Engineer: The target is an OmpR/PhoB-type domain-containing protein from bacteria, and the binder is a nanobody, numbered sequentially along its chain.

Target: MSMKDMDYQLHGFMIGKEIHFDIDNGRIYRLPASGTERSFIFGSIFFNGTMLQLFIYLLLHARHKKVTKDELLKNVWEENNLIPSTQRLWQVLNNLNKKLHLLGLPGDFILNMKGSGYIINYVDVTPIYYRISDLSLTSGREKE

Starting nanobody: EVQLVESGGGLVQAGGSLRLSCVASGITLSGNILAWYRQPPGNERDWVATILDDSTYYADSVKGRFTVSRDNAKNTLYLQMNSLEPEDTATYYCWDKSNDIWGQGTLVTVSS

How does the starting design sit?

Analyst: In the binder's CDR1, Ile33 rests on target Lys65 and Ile119. In CDR2, Leu52 and Tyr57 meet target Met113, with Tyr57 also reaching Leu111. In CDR3, Lys97 hydrogen-bonds to the target backbone and Asp100 leans on target His64. Trp95 joins framework Tyr37 and Trp102 around target Val123, while framework Trp47 covers target Asp108, Leu111 and Asn121. These structures and all effects on binding are computed predictions, not measurements.

Engineer: Binder Leu52 and Tyr57 share target Met113, and binder Ser98 grazes target His64. If the binder carried p.Leu52Phe/p.Tyr57Ile/p.Ser98Asn, would binding get stronger?

Analyst: No, it is predicted to weaken instead. The variant has no reliable pose, so contacts cannot explain the loss or single out a mutation.

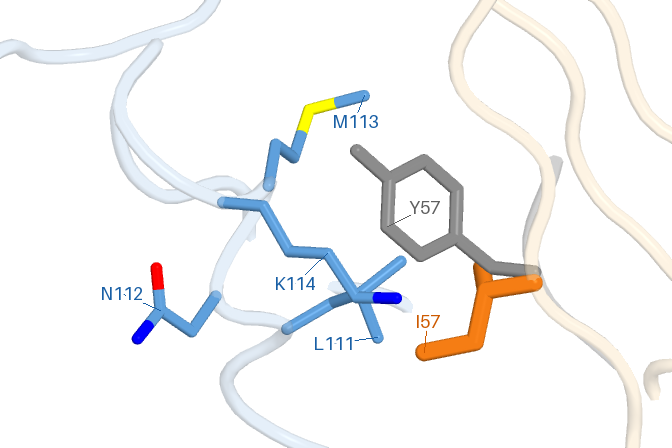
Position 57 after p.Tyr57Ile, overlaid on the earlier pose near target Leu111 and Met113, with the old side chain gray, the new one orange and target residues blue. Only one of the repeated predictions is pictured each time, with dashes for its possible hydrogen bonds; only those that persist from model to model count as bonds in the text.

Engineer: Binder Thr50 skims target Leu111, Ile119 and Asn121, Tyr57 covers target Leu111 and Met113, and Trp95 meets target Val123. Suppose p.Thr50Phe/p.Tyr57Met/p.Trp95Lys were introduced. What would happen?

Analyst: Predicted binding weakens, and the placement is uncertain. A charge beside nonpolar target Val123 could be costly, but that mutation is not isolated.

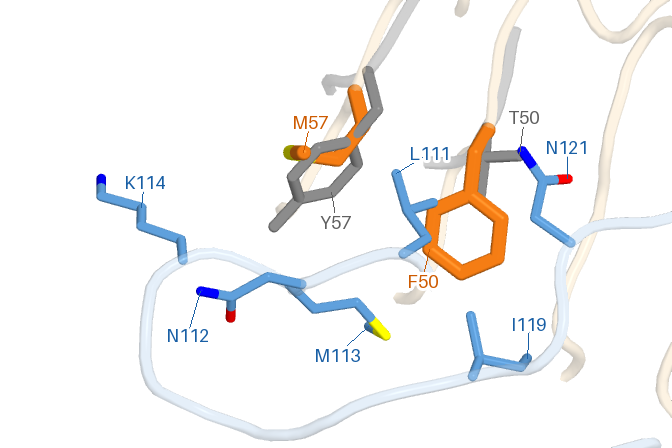
The p.Tyr57Met/p.Thr50Phe sites near target Leu111, Met113, Ile119 and Asn121.

Engineer: Binder Ile33 lies against target Lys65 and Ile119. Does p.Ile33Ser disrupt association?

Analyst: Yes, modelled association is disrupted. No dependable pose emerges, though a small polar serine plausibly cannot replace isoleucine's hydrophobic contact.

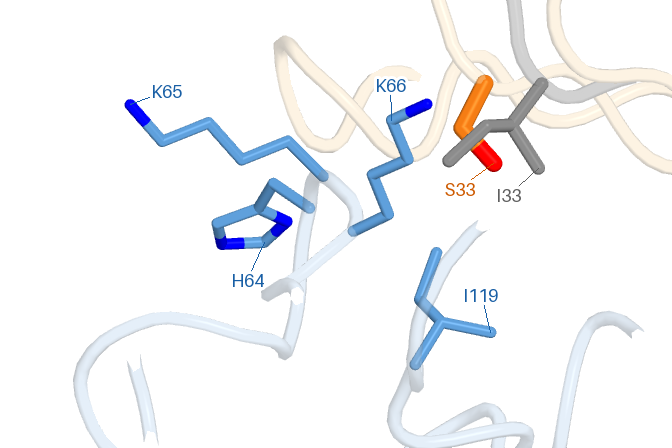
The p.Ile33Ser site beside target Lys65 and Ile119.

Engineer: Binder Ser98, in CDR3, only brushes target His64. Would p.Ser98Ala make binding stronger?

Analyst: No, it is expected to weaken, with no clear pose. Alanine lacks only the hydroxyl, so that group may matter, although such a faint contact does not explain why.

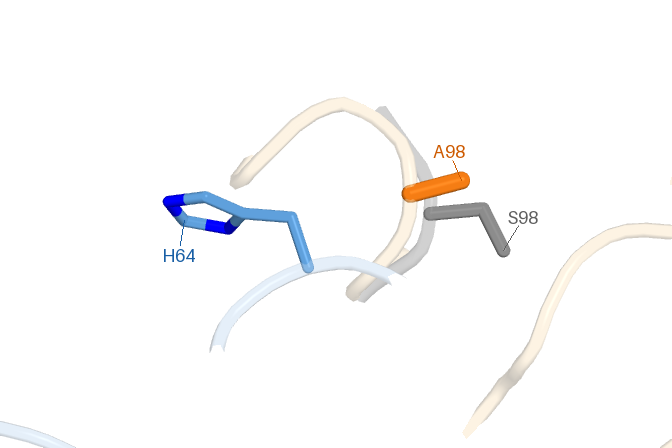
The p.Ser98Ala site next to target His64.

Engineer: Suppose that same serine by target His64 became aromatic, through p.Ser98Phe. What would happen?

Analyst: Binding is again predicted to weaken, and the pose is unresolved. Both a small and a large nonpolar replacement lose ground, which suggests size alone is not the issue. The starting design remains the baseline.

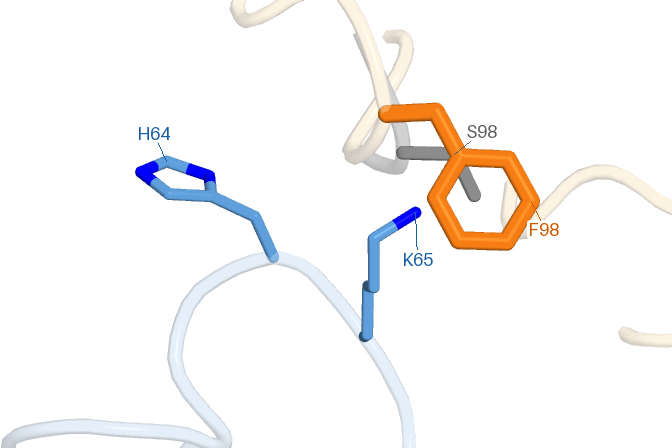
The p.Ser98Phe variant overlaid on the earlier pose, by target His64 and Lys65.

Engineer: Binder Ile51, in CDR2, has no steady contact, and Tyr57 covers target Leu111 and Met113. Binder Lys97 bonds to the backbone of target Arg63 and Ile120, rests on Ile119, and uses its own backbone to bond to His64. Does p.Ile51Thr/p.Tyr57Ala/p.Lys97Tyr disrupt association?

Analyst: No, predicted association is greatly promoted, and this becomes the baseline. Binder Tyr97 bonds to the backbone of target Ala62, His64 and Ile120, and lies against Arg63, His64 and Ile119. Binder Ala57 keeps target Leu111, while Thr51 grazes target Met113. Binder Thr50 gains packing with target Met113 and a hydrogen bond to Asn121, and binder Leu52 reaches target Ser116. Losing the bulky ring at 57 may let CDR2 settle closer, but no mutation can take sole credit.

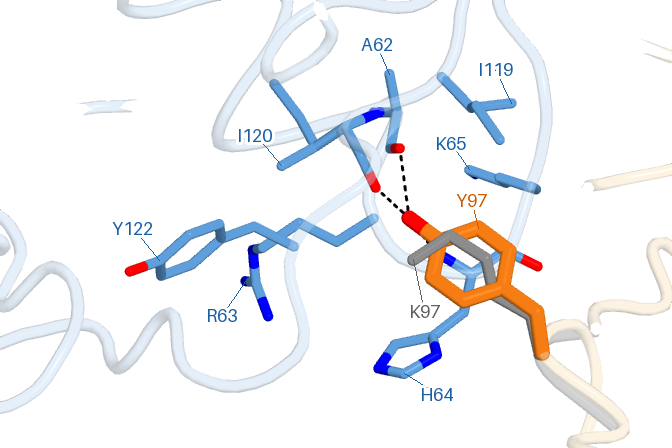
The p.Lys97Tyr site among target Ala62, Arg63, His64, Ile119 and Ile120.

Engineer: Binder Thr51 now grazes target Met113, Leu52 contacts target Lys66, Met113 and Ser116, and Trp95 sits on target Val123. With p.Thr51Tyr/p.Leu52Gln/p.Trp95Val, would binding get stronger?

Analyst: No, it is predicted to weaken sharply, leaving no trustworthy pose. Polar glutamine may suit leucine's niche poorly, though either change in size at the other positions could also be responsible.

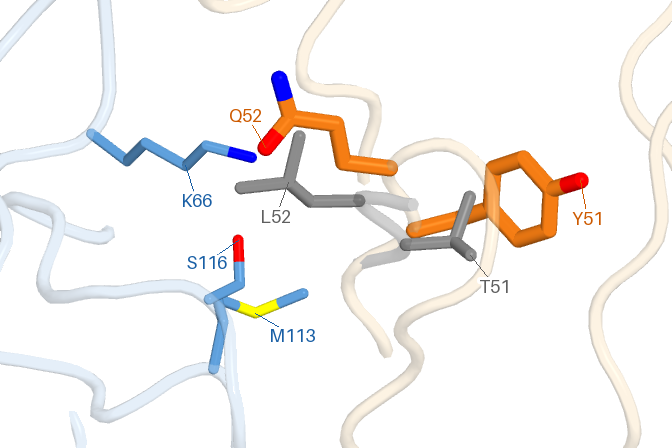
The p.Leu52Gln/p.Thr51Tyr sites near target Lys66, Met113 and Ser116.

Engineer: Binder Ala57 rests on target Leu111, while Thr51 and Ser98 lightly touch target Met113 and His64, respectively. Suppose p.Thr51Ile/p.Ala57Ser/p.Ser98Gly were introduced. What follows?

Analyst: Computed binding is far weaker, and the binder cannot be placed reliably. Glycine might loosen CDR3, and serine might suit target Leu111 less than alanine does, but neither effect is separable from restoring isoleucine.

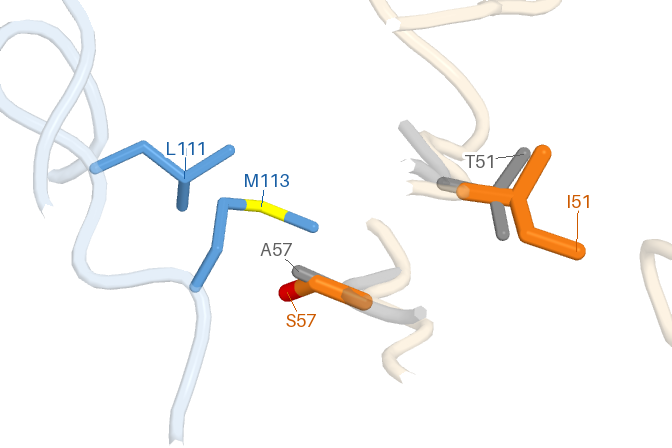
The p.Ala57Ser/p.Thr51Ile sites overlaid on the earlier pose, by target Leu111 and Met113.

Engineer: Binder Tyr97 bonds to the backbone of target Ala62, His64 and Ile120. Does p.Tyr97Arg disrupt association?

Analyst: No, modelled association is strongly promoted, and Arg97 joins the baseline. It bonds to the backbone of target Arg63, Ile120 and Tyr122, while its own backbone still bonds to His64. Its flexible chain and multiple hydrogen-bond donors probably suit these backbone carbonyls better than a rigid ring with one hydroxyl.

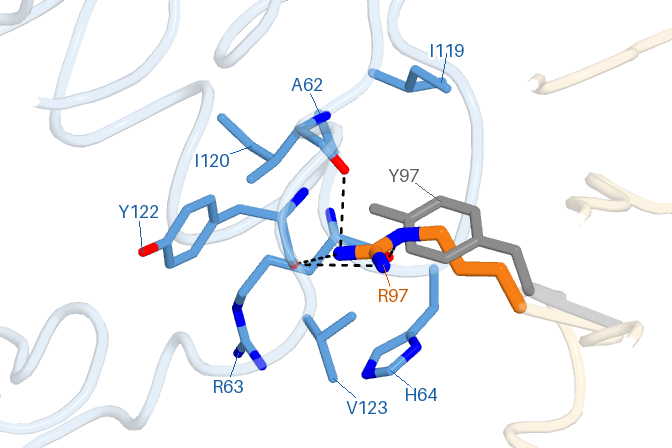
The p.Tyr97Arg site among target Arg63, His64, Ile120 and Tyr122.

Engineer: In this baseline, binder Ser98 hydrogen-bonds to the backbone of target His64. Would p.Ser98Ile strengthen binding?

Analyst: No, it is predicted to become much weaker. Isoleucine only skims target His64, and binder Leu52 loses its packing against target Met113. The missing hydroxyl is a likely cause, consistent with the alanine and phenylalanine variants.

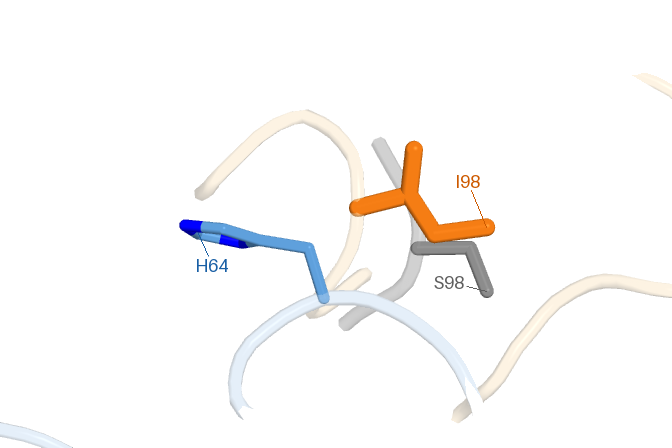
The p.Ser98Ile site beside target His64.

Engineer: In the binder's CDR2, Asp53 forms a salt bridge with target Lys66 and a hydrogen bond to Ser116, while binder Thr56 brushes target Met113. Binder Arg97 holds the target backbone. What would p.Asp53Pro/p.Thr56Asn/p.Arg97Tyr do?

Analyst: Expected binding falls steeply, with no settled pose. Returning to tyrosine undoes a large gain, and proline cannot form the salt bridge, so both may contribute.

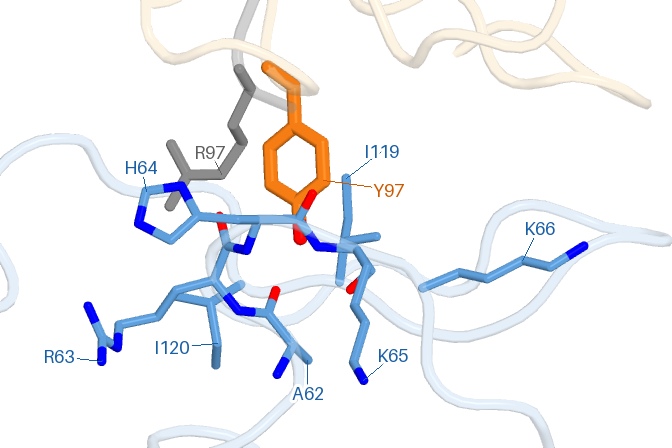
The p.Arg97Tyr site overlaid on the earlier pose, near target Arg63, His64 and Ile120.

Engineer: Binder Trp95 presses against target Val123. Does p.Trp95Phe disrupt association?

Analyst: No, association is predicted to improve, and Phe95 is carried forward. It hardly reaches target Val123, but binder Arg97 gains packing and a hydrogen bond with target Asn121 while giving up its bond to the Arg63 backbone. The smaller ring may help indirectly, by letting the arginine reposition.

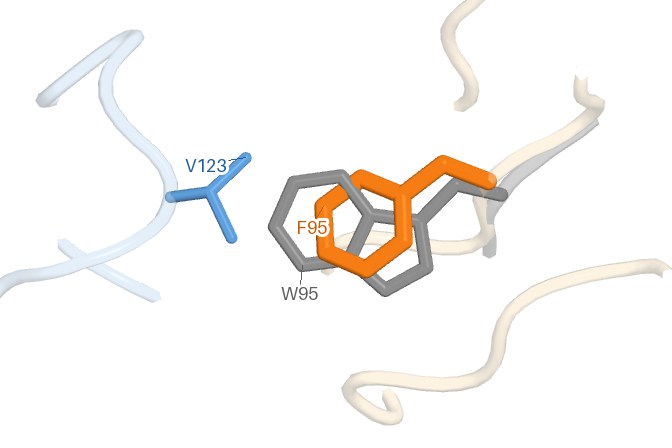
The p.Trp95Phe site next to target Val123.

Engineer: Binder Arg97 now engages target His64, Ile120, Asn121 and Tyr122. If the binder carried p.Arg97Gln, would binding get stronger?

Analyst: No, predicted binding stays about the same, so arginine remains. Glutamine bonds to the backbone of target Arg63 and Ile120 and keeps the main-chain bond to His64. This suggests that flexible hydrogen-bond donation matters more here than positive charge.

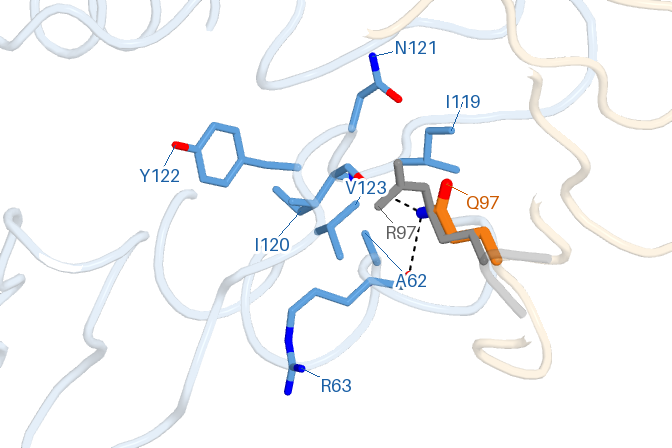
The p.Arg97Gln site among target Arg63, Ile120, Asn121 and Tyr122.

Engineer: Binder Ser55, in CDR2, touches target Met113 and bonds to the backbone of Lys114. Suppose p.Ser55Gly were introduced. What would happen?

Analyst: Binding would be expected to weaken. Glycine scarcely meets target Met113, binder Leu52 loses its packing with target Met113 and Ser116, and binder Asp53 loses its bond to that serine. A side chain at 55 seems to steady the surrounding loop.

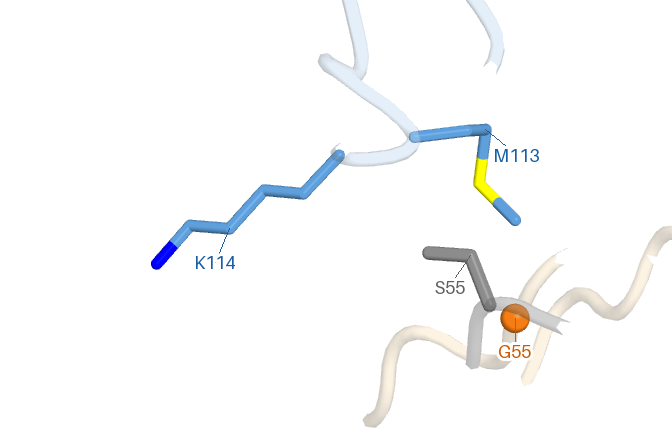
The p.Ser55Gly site by target Met113 and Lys114.

Engineer: Binder Ser55 and Ser98 bond to the backbone of target Lys114 and His64, respectively, and Phe95 grazes target Val123. Does p.Ser55Thr/p.Phe95Trp/p.Ser98Asp disrupt association?

Analyst: Yes, computed association is severely disrupted. In the binder, Thr55 keeps serine's contacts and Trp95 regains target Val123, but Asp98 merely brushes target His64 and Lys65. Binder Asp53 loses its salt bridge, although Ile33 gains target Lys66, and binder Arg97 trades target Asn121 for Arg63 and Ile119. The single mutations make positions 95 and 98 the likelier causes.

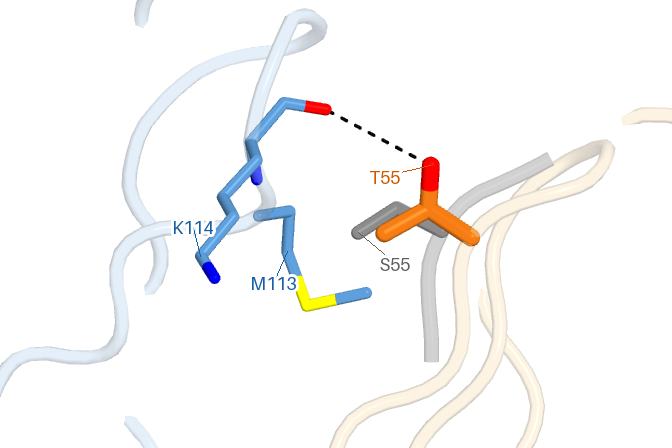
The p.Ser55Thr site by target Met113 and Lys114.

Engineer: Binder Ala57 sits against target Leu111. Would p.Ala57Val make binding stronger?

Analyst: No, modelled binding is about the same, and alanine stays. Valine reaches both target Leu111 and Met113. The added contact may offer little because other CDR2 residues already cover that methionine.

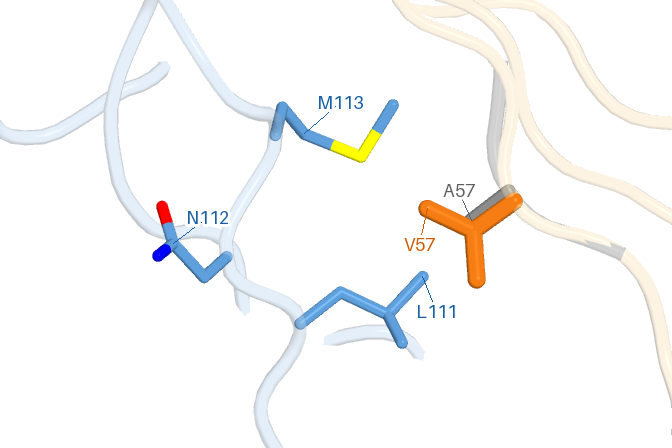
The p.Ala57Val site near target Leu111 and Met113.

Engineer: Binder Leu52 nestles among target Lys66, Met113 and Ser116. Suppose p.Leu52Gly were introduced. How would binding respond?

Analyst: It is predicted to weaken. Glycine makes only glancing contact with target Met113, binder Asp53 loses both its salt bridge and its hydrogen bond, and binder Ser55 slips off that methionine. Leucine probably supplies packing while also positioning its neighbours.

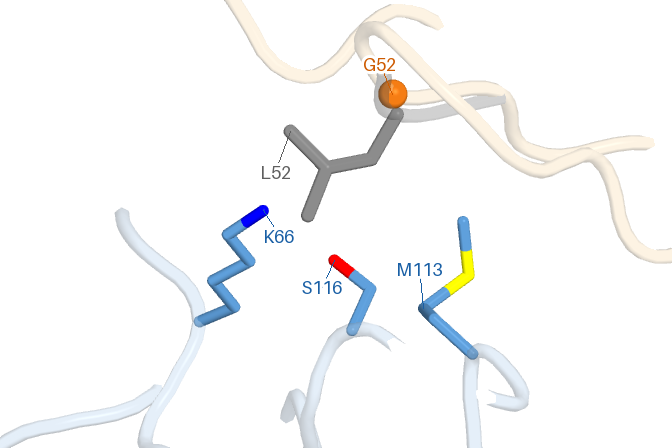
The p.Leu52Gly site among target Lys66, Met113 and Ser116.

Engineer: Binder Ser55 contacts target Met113 and the Lys114 backbone. Does p.Ser55Tyr disrupt association?

Analyst: No, predicted association is essentially unaffected, so serine is kept. Tyrosine lies against target Met113 and Lys114 without the backbone bond, and binder Arg97 loses its bond to target Asn121. Added packing may offset those losses, which glycine could not do.

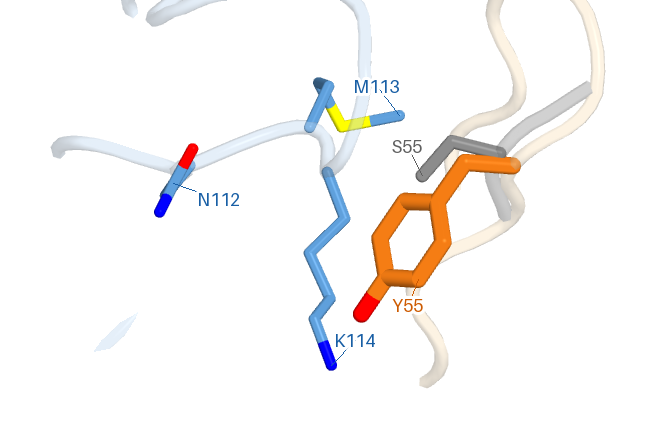
The p.Ser55Tyr site near target Asn112, Met113 and Lys114.

Engineer: Which design is best overall?

Analyst: The one carrying p.Ile51Thr/p.Tyr57Ala/p.Trp95Phe/p.Lys97Arg. It is predicted to bind far better than the starting design, with a confidently modelled interface.

Its sequence: EVQLVESGGGLVQAGGSLRLSCVASGITLSGNILAWYRQPPGNERDWVATTLDDSTAYADSVKGRFTVSRDNAKNTLYLQMNSLEPEDTATYYCFDRSNDIWGQGTLVTVSS

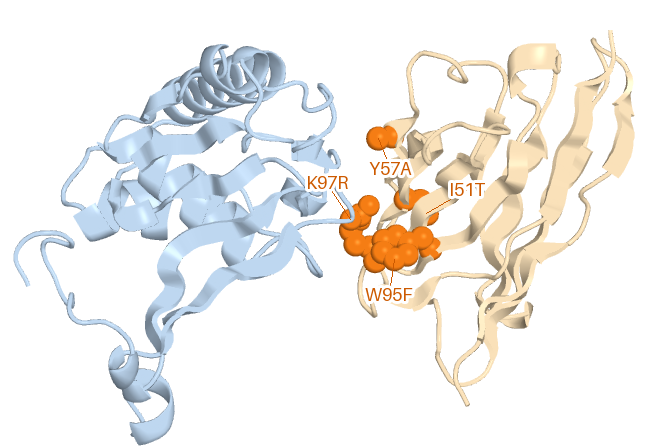
The whole final complex, with the target pale blue, the binder pale orange and side chains that differ from the start as orange spheres.

Engineer: What does this target want from a binder?

Analyst: The predictions favor a CDR3 that hydrogen-bonds to the target's backbone. That means a flexible donor at binder position 97, arginine or glutamine, reaching target Ile120 and nearby residues, and serine at 98 for target His64. At binder position 95, phenylalanine is preferred to tryptophan despite making less contact.

In CDR2, they favor Leu52 and a side chain at 55, serine or tyrosine, against target Met113, with either alanine or valine at 57 over target Leu111. The best model also pairs binder Asp53 with target Lys66 and Ser116, and binder Thr50 with target Asn121. Hydrophobic Ile33 in CDR1 covers target Lys65 and Ile119. The framework aromatics Tyr37, Trp47 and Trp102 complete the interface, though no variant tests them.

The predictions argue against glycine at binder positions 52 or 55, serine at 33, tyrosine in place of Arg97, and replacing Ser98, particularly with a nonpolar side chain.